A protein surface that mixes greasy and polar side chains sets a binder two jobs at once: covering the hydrocarbon, and finding partners for any polar groups it cuts off from water. The site here, on a cysteine hydrolase family protein from Chitinophagaceae, was such a surface, with aromatic rings and a leucine lying among amides, histidines and charges. No binder was made or assayed, so every structure and outcome below is a computed prediction.

Target sequence: MDNECIVIIDPQKDFTSIHGSYARRHEGISQILDAKANINKLLTQIDKNRFVIVSSNYSINQFAGGLSICIPGTEGHEIDINANTSFTYVSKKEHSCFSSFEFLHYLNTNHIHKLVLCGFLAEYCVMGTATDALRNGYTVSLLEDCIGTGDDVQERKNKSLSELKKLGAAVVSHEDYLNYLYTNPSLHR

Starting design, a 63-residue minibinder: MTIRENHLEDLAEFFDEVPDRYRAIRRSGLSEEEKARKEAELFEEIDAAIVLLRSLARQMAAE

Modelled complex:
């Protein structure tokens, strides 16, 4: 039996709040806000043990262009979805979740072979994670309406999802995924 | 390569890099505070890598 988990990548205020560092550098985050709302819907309808929430712990000078984002100890680092302390949290310091031994340990100990990816940003952390997952032999599904990037760079999201589909990832909506789970109840166990 | 084999390769690559990463921190022009922070981060990565390695080893021994 293939175990799967739903990976929520970087649901942090710097990406998801109009007051965060990402919104200050882009012409709107309405698509990110819609993706966040859909993630929160998943959290109300799927058992909490099916999720792993991945947060980034970035350094001040980590990215070119002087971008400071998701710095531990700042408000922008805080989780910005409706998940309490009973959910599973892991951290990473690079774009791909596969850079985190904590994440790999979670996948290994839970015998995970399928990843369902949500989160931010489509062309960075999500793209890198999905690419690494496929390279490492995982089955990947992308919930396209739970994945976000800036309103002014939606073509980057479209390109990233198209390339991932060519590499073998499935691309579906959160509603299609929920219907799949409800018609396959053994996957809830 | 299997998923487990890929994780073992990632661990091997990481441990091969550790001495050079530590030396780079020590040889940098960073403040002592920044060096201490980077060293702590490296040791946190080492600890997490060891946890994964032990978990993989236990699973293999049980097979």

The binder met the target with two helices. The first ran from a loop around the target's Asn136 and Tyr138 toward its Phe101, while the second followed the target helix bearing Phe101, Leu104, His105 and Asn108. A script chose the edits, always applying them to the best design so far, the current lead.

The first design, I3L/S55Q, was predicted to bind far more weakly than the start. In the binder's first helix, Ile3 had rested against the target's His113, Gly137 and Tyr138, and in the second, Ser55 had hydrogen-bonded to the target's Asn108. The variant could not be placed reliably. Either the shifted branch of leucine or the extra length of glutamine may have spoiled a close fit.

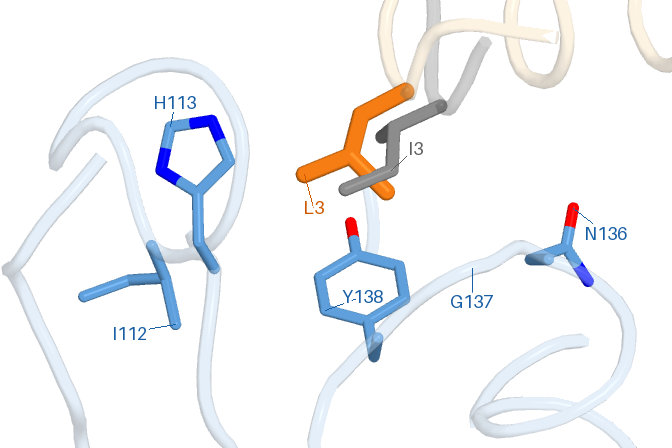
I3L near the target's His113, Gly137 and Tyr138, with the old side chain in gray, the new one in orange and target residues in blue. Only one of the repeated predictions is pictured each time, with dashes for its possible hydrogen bonds; the text counts only contacts that most of the models share.

With N6T/E44F, predicted affinity was much lower. The binder's Asn6 had lain against the target's Asn136 and hydrogen-bonded to its backbone, whereas Glu44 only grazed the target's Lys93. No dependable binding mode emerged. Threonine is shorter and less comfortable in a helix, but its effect could not be separated from that of the new ring.

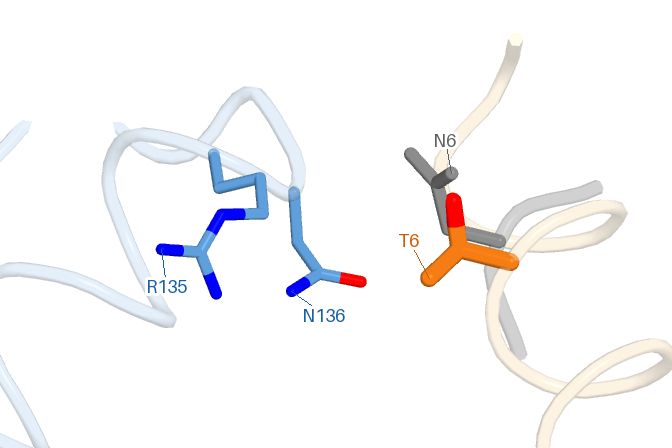
N6T beside the target's Arg135 and Asn136.

L56T, on its own, was expected to reduce affinity sharply. Leu56, on the binder's second helix, had leaned on the target's Asn108, and with threonine the position of the whole binder became uncertain. A small, polar side chain branched next to the backbone probably covers less surface and supports the helix less well.

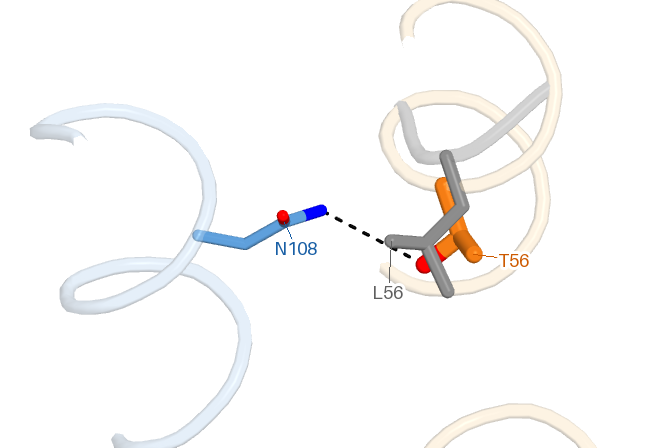
L56T and the target's Asn108.

F14M/E45L was predicted to be very harmful. The binder's Phe14 had met the target's Phe101, a ring that Glu45 only brushed. The model gave no trustworthy arrangement for this variant. Trading an aromatic partner for flexible methionine is a plausible cause, though the loss of the glutamate could also have mattered.

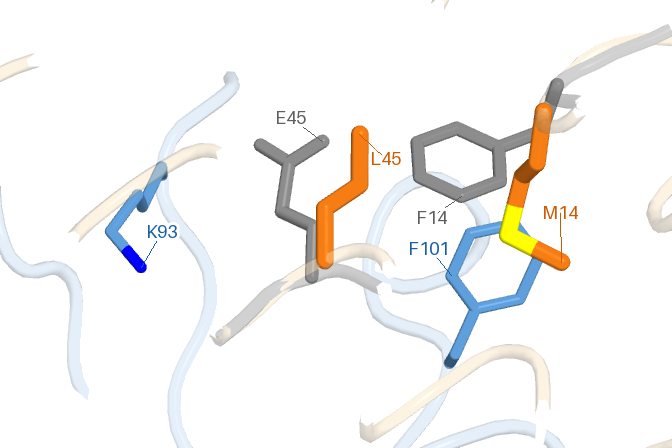
F14M/E45L, laid onto the earlier design's pose, with the target's Lys93 and Phe101.

D10K was predicted to bind more tightly, and it became the current lead. Asp10, in the binder's first helix, had made only glancing contact with the target's Phe101, Leu104 and Asn136. Lys10 settled against Leu104. Aspartate holds its charge close to the backbone, while lysine carries its charge at the end of a hydrocarbon stalk, which likely let it cover the leucine and keep its tip solvated.

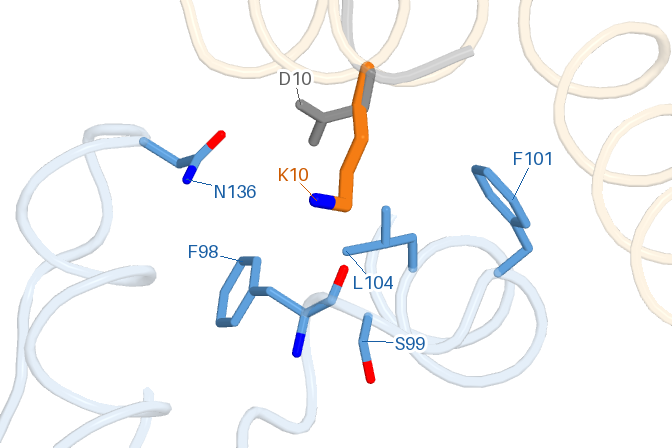
D10K among the target's Phe98, Ser99, Phe101, Leu104 and Asn136.

Next came L11Q/A49I, whose predicted affinity was far lower than the lead's. The binder's Leu11 and Ala49, one on each helix, had both touched the target's Phe101, and the variant found no convincing place on the target. Glutamine may have been too polar for that ring's surroundings, or isoleucine too large for the alanine's space.

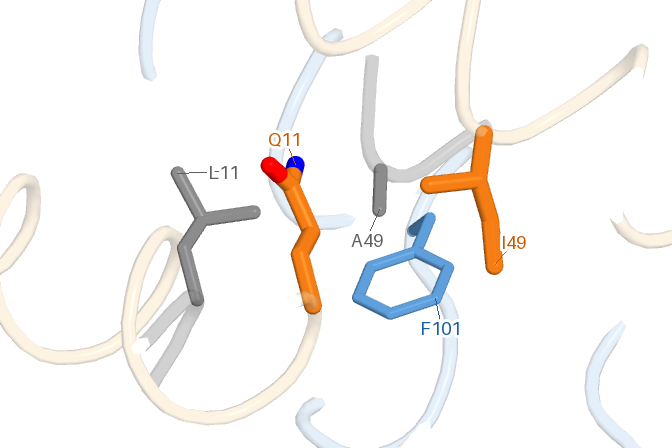
L11Q/A49I around the target's Phe101.

N6Q/Q59R was expected to reduce affinity greatly. The binder's Gln6 still touched the target's Asn136 but lacked the backbone hydrogen bond that Asn6 had made. Near the end of the second helix, Arg59 kept Gln59's bonds to the target's Asn108 and added one to His111, and the backbone of the binder's Ser55 also bonded to Asn108. The lost bond at position 6 may have been costly, but the contacts do not readily explain so large a drop.

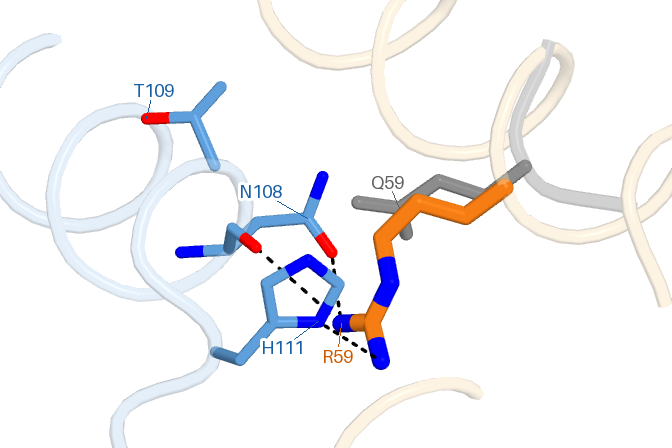
Q59R with the target's Asn108, Thr109 and His111.

For F14P/L52V, the prediction was much weaker binding. The binder's Phe14 had adjoined the target's Phe101, and Leu52 had lain across its Leu104 and His105. No reliable complex was obtained. Proline removes both a ring and a backbone NH that helices normally use, and valine has less reach than leucine, so either could have been responsible.

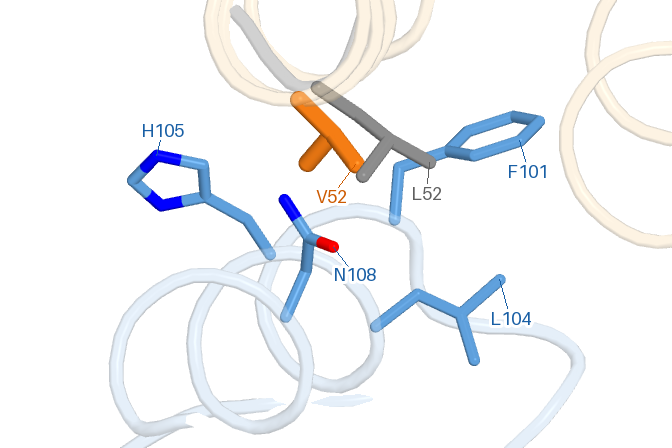
L52V, laid onto the earlier design's pose, by the target's Phe101, Leu104, His105 and Asn108.

E41R/E44V was predicted to be harmful, though less drastically. Both glutamates, on the binder's second helix, had been at the fringe of the target's Lys93. Arg41 hydrogen-bonded to the target's Ser59 but also pressed against Lys93, while Val44 made no lasting contact. Removing two negative charges and setting a positive one beside a lysine probably cost more than the new bond returned.

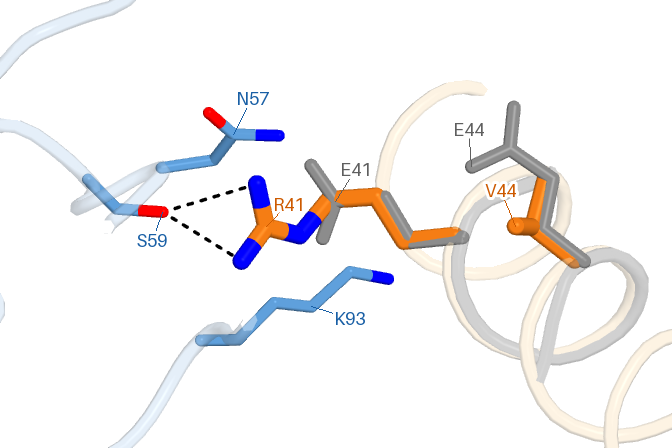
E41R/E44V near the target's Asn57, Ser59 and Lys93.

N6F/A48H was expected to enhance affinity, and it took over as the current lead, with Lys10 retained. The binder's Phe6 gave up the asparagine's hydrogen bond but stayed against the target's Asn136 and reached its Phe98. His48 made firm contact with the target's Glu102, which Ala48 had hardly reached, and the binder's His7 now touched the target's Asn108. Both new rings plausibly filled open space, and this design alone could not divide the credit.

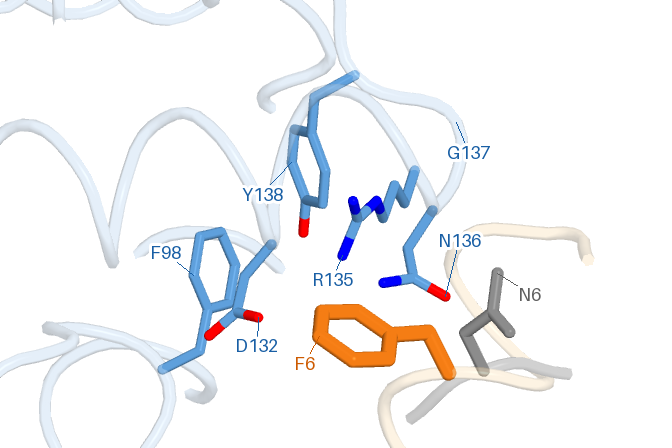
N6F with the target's Phe98, Asp132, Arg135, Asn136 and Tyr138.

The single edit H7E gave a far lower predicted affinity. The binder's His7 had sat against the target's Leu104 and Asn108 and hydrogen-bonded to its Tyr138. With glutamate in this background, the binder had no well-defined position. Losing the ring's contacts may have contributed, but there was no dependable structure to show it.

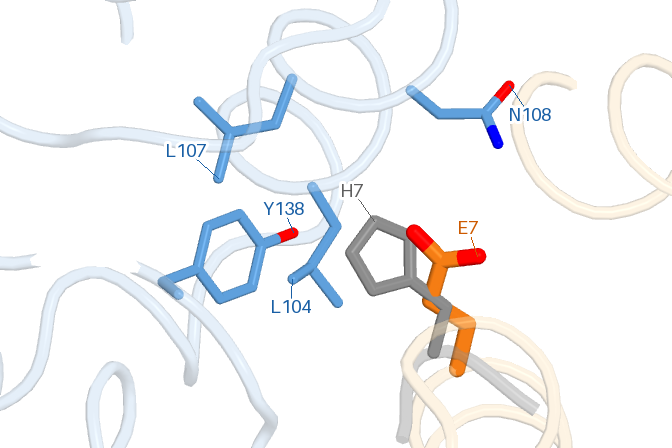
H7E among the target's Leu104, Leu107, Asn108 and Tyr138.

F6L was predicted to bind much more weakly. Leu6 kept the contact with the target's Asn136 but fell short of Phe98. Elsewhere, the binder's Ile3 lost touch with the target's Gly137, and its Leu52 with Asn108. Since only one residue had changed, greasiness alone was evidently not enough here, and the length and flat face of phenylalanine seemed to matter.

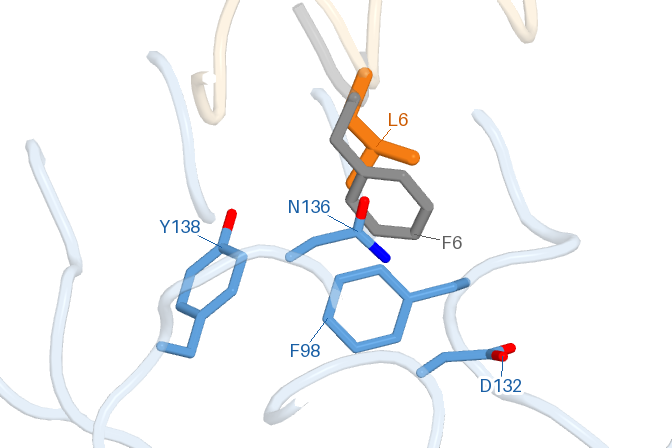
F6L with the target's Phe98, Asp132, Asn136 and Tyr138.

H7V/E45D was predicted to do considerable harm. The binder's Val7 kept none of the histidine's contacts with the target's Leu104, Asn108 and Tyr138, and Lys10 slipped off Leu104. Asp45 preserved the salt bridge to the target's Lys93 that Glu45 made in the current lead. That points toward valine, which is short and has no side-chain hydrogen bonds to offer, although the edits were not tried separately.

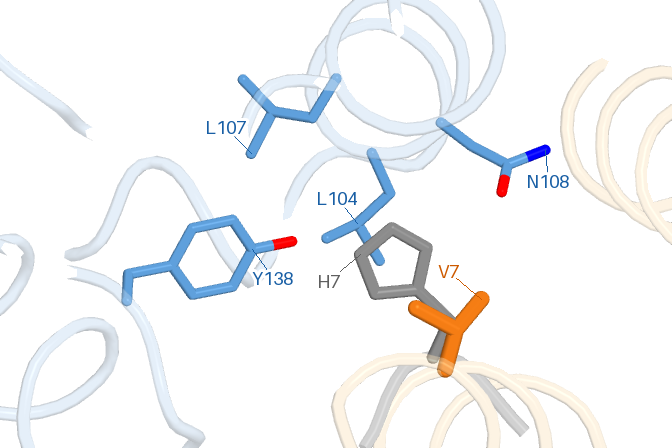
H7V near the target's Leu104, Leu107, Asn108 and Tyr138.

After L52Q, predicted affinity fell steeply. In the lead, the binder's Leu52 sat in the middle of the interface, touching the target's Phe101, Leu104, His105 and Asn108. The glutamine variant could not be positioned with confidence. The two side chains are similar in size, so the likely problem was an amide in a sheltered spot suited to hydrocarbon.

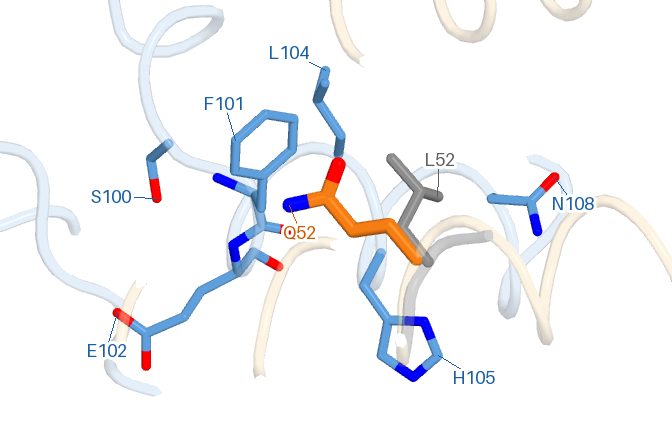
L52Q, laid onto the earlier design's pose, with the target's Phe101, Leu104, His105 and Asn108.

A49V/Q59S was expected to reduce affinity by a wide margin. The binder's Val49 still touched the target's Phe101, and Ser59, like the glutamine before it, hydrogen-bonded to the target's Asn108. The backbone of the binder's Ser55 gained a bond to Asn108, while Leu52 lost contact with it. Extra bulk at position 49 may have nudged the helix, but these small shifts leave the size of the effect unexplained.

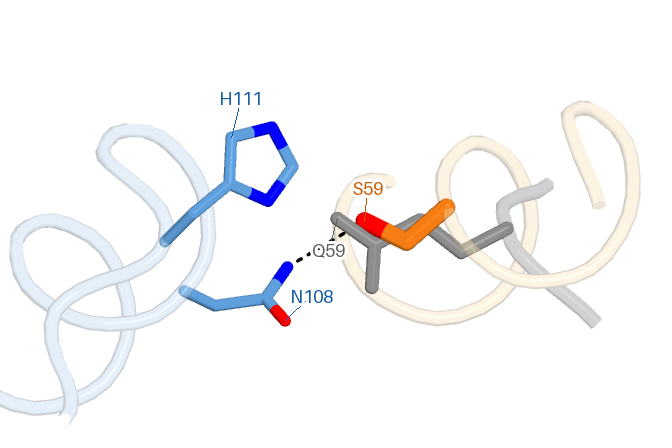
Q59S with the target's Asn108 and His111.

H7E/V51A was predicted to bind more tightly and became the current lead. The binder's Glu7 gave up the histidine's contacts with the target's Leu104 and Tyr138 and hydrogen-bonded to Asn108, while Ala51 touched the target's His105 as valine had. New hydrogen bonds also joined the backbones of the binder's Met1 and Ile3 to those of the target's Arg135 and Asn136, respectively, and Lys10 to the backbone of the target's Phe98.

H7E alone had fared badly on the same lead, so V51A made the difference in the presence of Glu7. Perhaps the smaller, helix-friendly alanine let the binder settle into a position that suited the glutamate. V51A was never tried by itself, so whether Glu7 helped or was merely tolerated remained open.

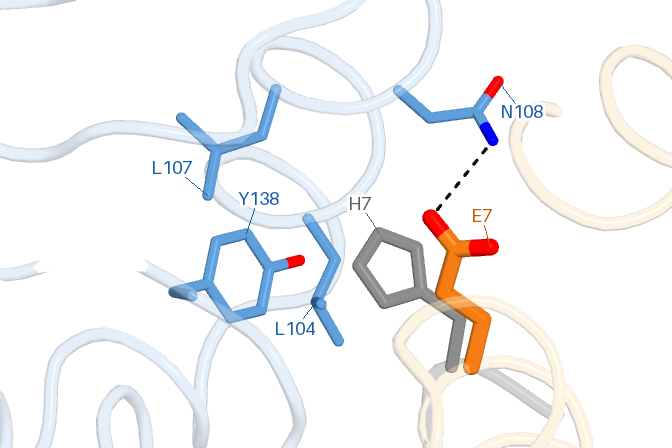
H7E beside the target's Leu104, Leu107, Asn108 and Tyr138.

A51Y was predicted to be strongly harmful. Where the binder's Ala51 had fitted against the target's His105, tyrosine left the model without a credible complex. The large ring probably had too little room, in keeping with the earlier result for valine and alanine.

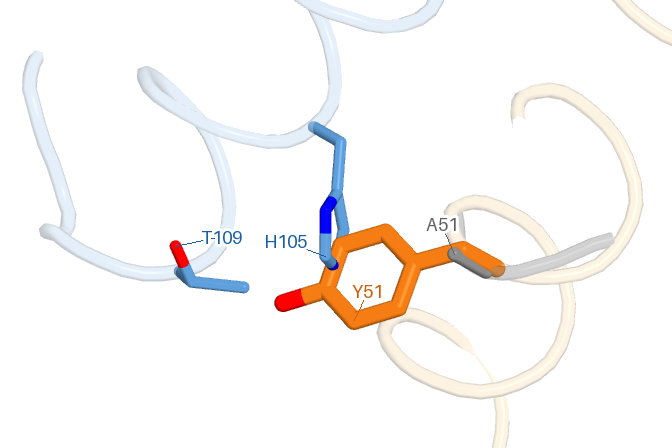
A51Y, laid onto the earlier design's pose, near the target's His105 and Thr109.

The best design overall therefore carried N6F/H7E/D10K/A48H/V51A. It was predicted to bind far more tightly than the start, and its interface was modelled with confidence.

Final sequence: MTIREFELEKLAEFFDEVPDRYRAIRRSGLSEEEKARKEAELFEEIDHAIALLRSLARQMAAE

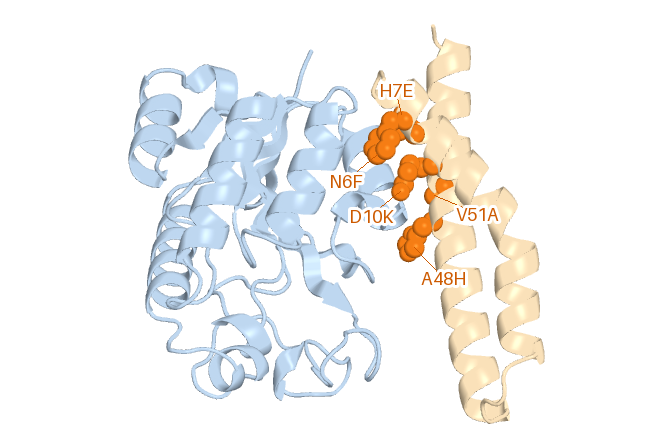
The whole final complex, with the target in pale blue, the binder in pale orange and the side chains that differ from the start as orange spheres.

For this target, the predictions favor a hydrophobic center over its Phe101 and Leu104, supplied by the binder's Leu52 along with Leu11, Phe14 and Ala49, though those three were only changed in paired edits. They favor an aromatic ring at binder position 6 that reaches the target's Phe98, and a lysine at 10 that lays its stalk on Leu104 and offers its tip to the backbone of Phe98. The binder's Ile3 covered the loop around the target's Tyr138, and His48 suited the surface by Glu102.

Around that center, the predictions favor hydrogen-bonding partners for the target's Asn108, here the binder's Glu7, Ser55 and Gln59, with Glu7 accepted only alongside a small residue at 51. They also favor an acid, such as the binder's Glu41, near the target's Lys93. They argue against a polar side chain at binder position 52, leucine at 6, threonine at 56 and a large ring at 51, and more tentatively against extra bulk at 49 or positive charge facing Lys93.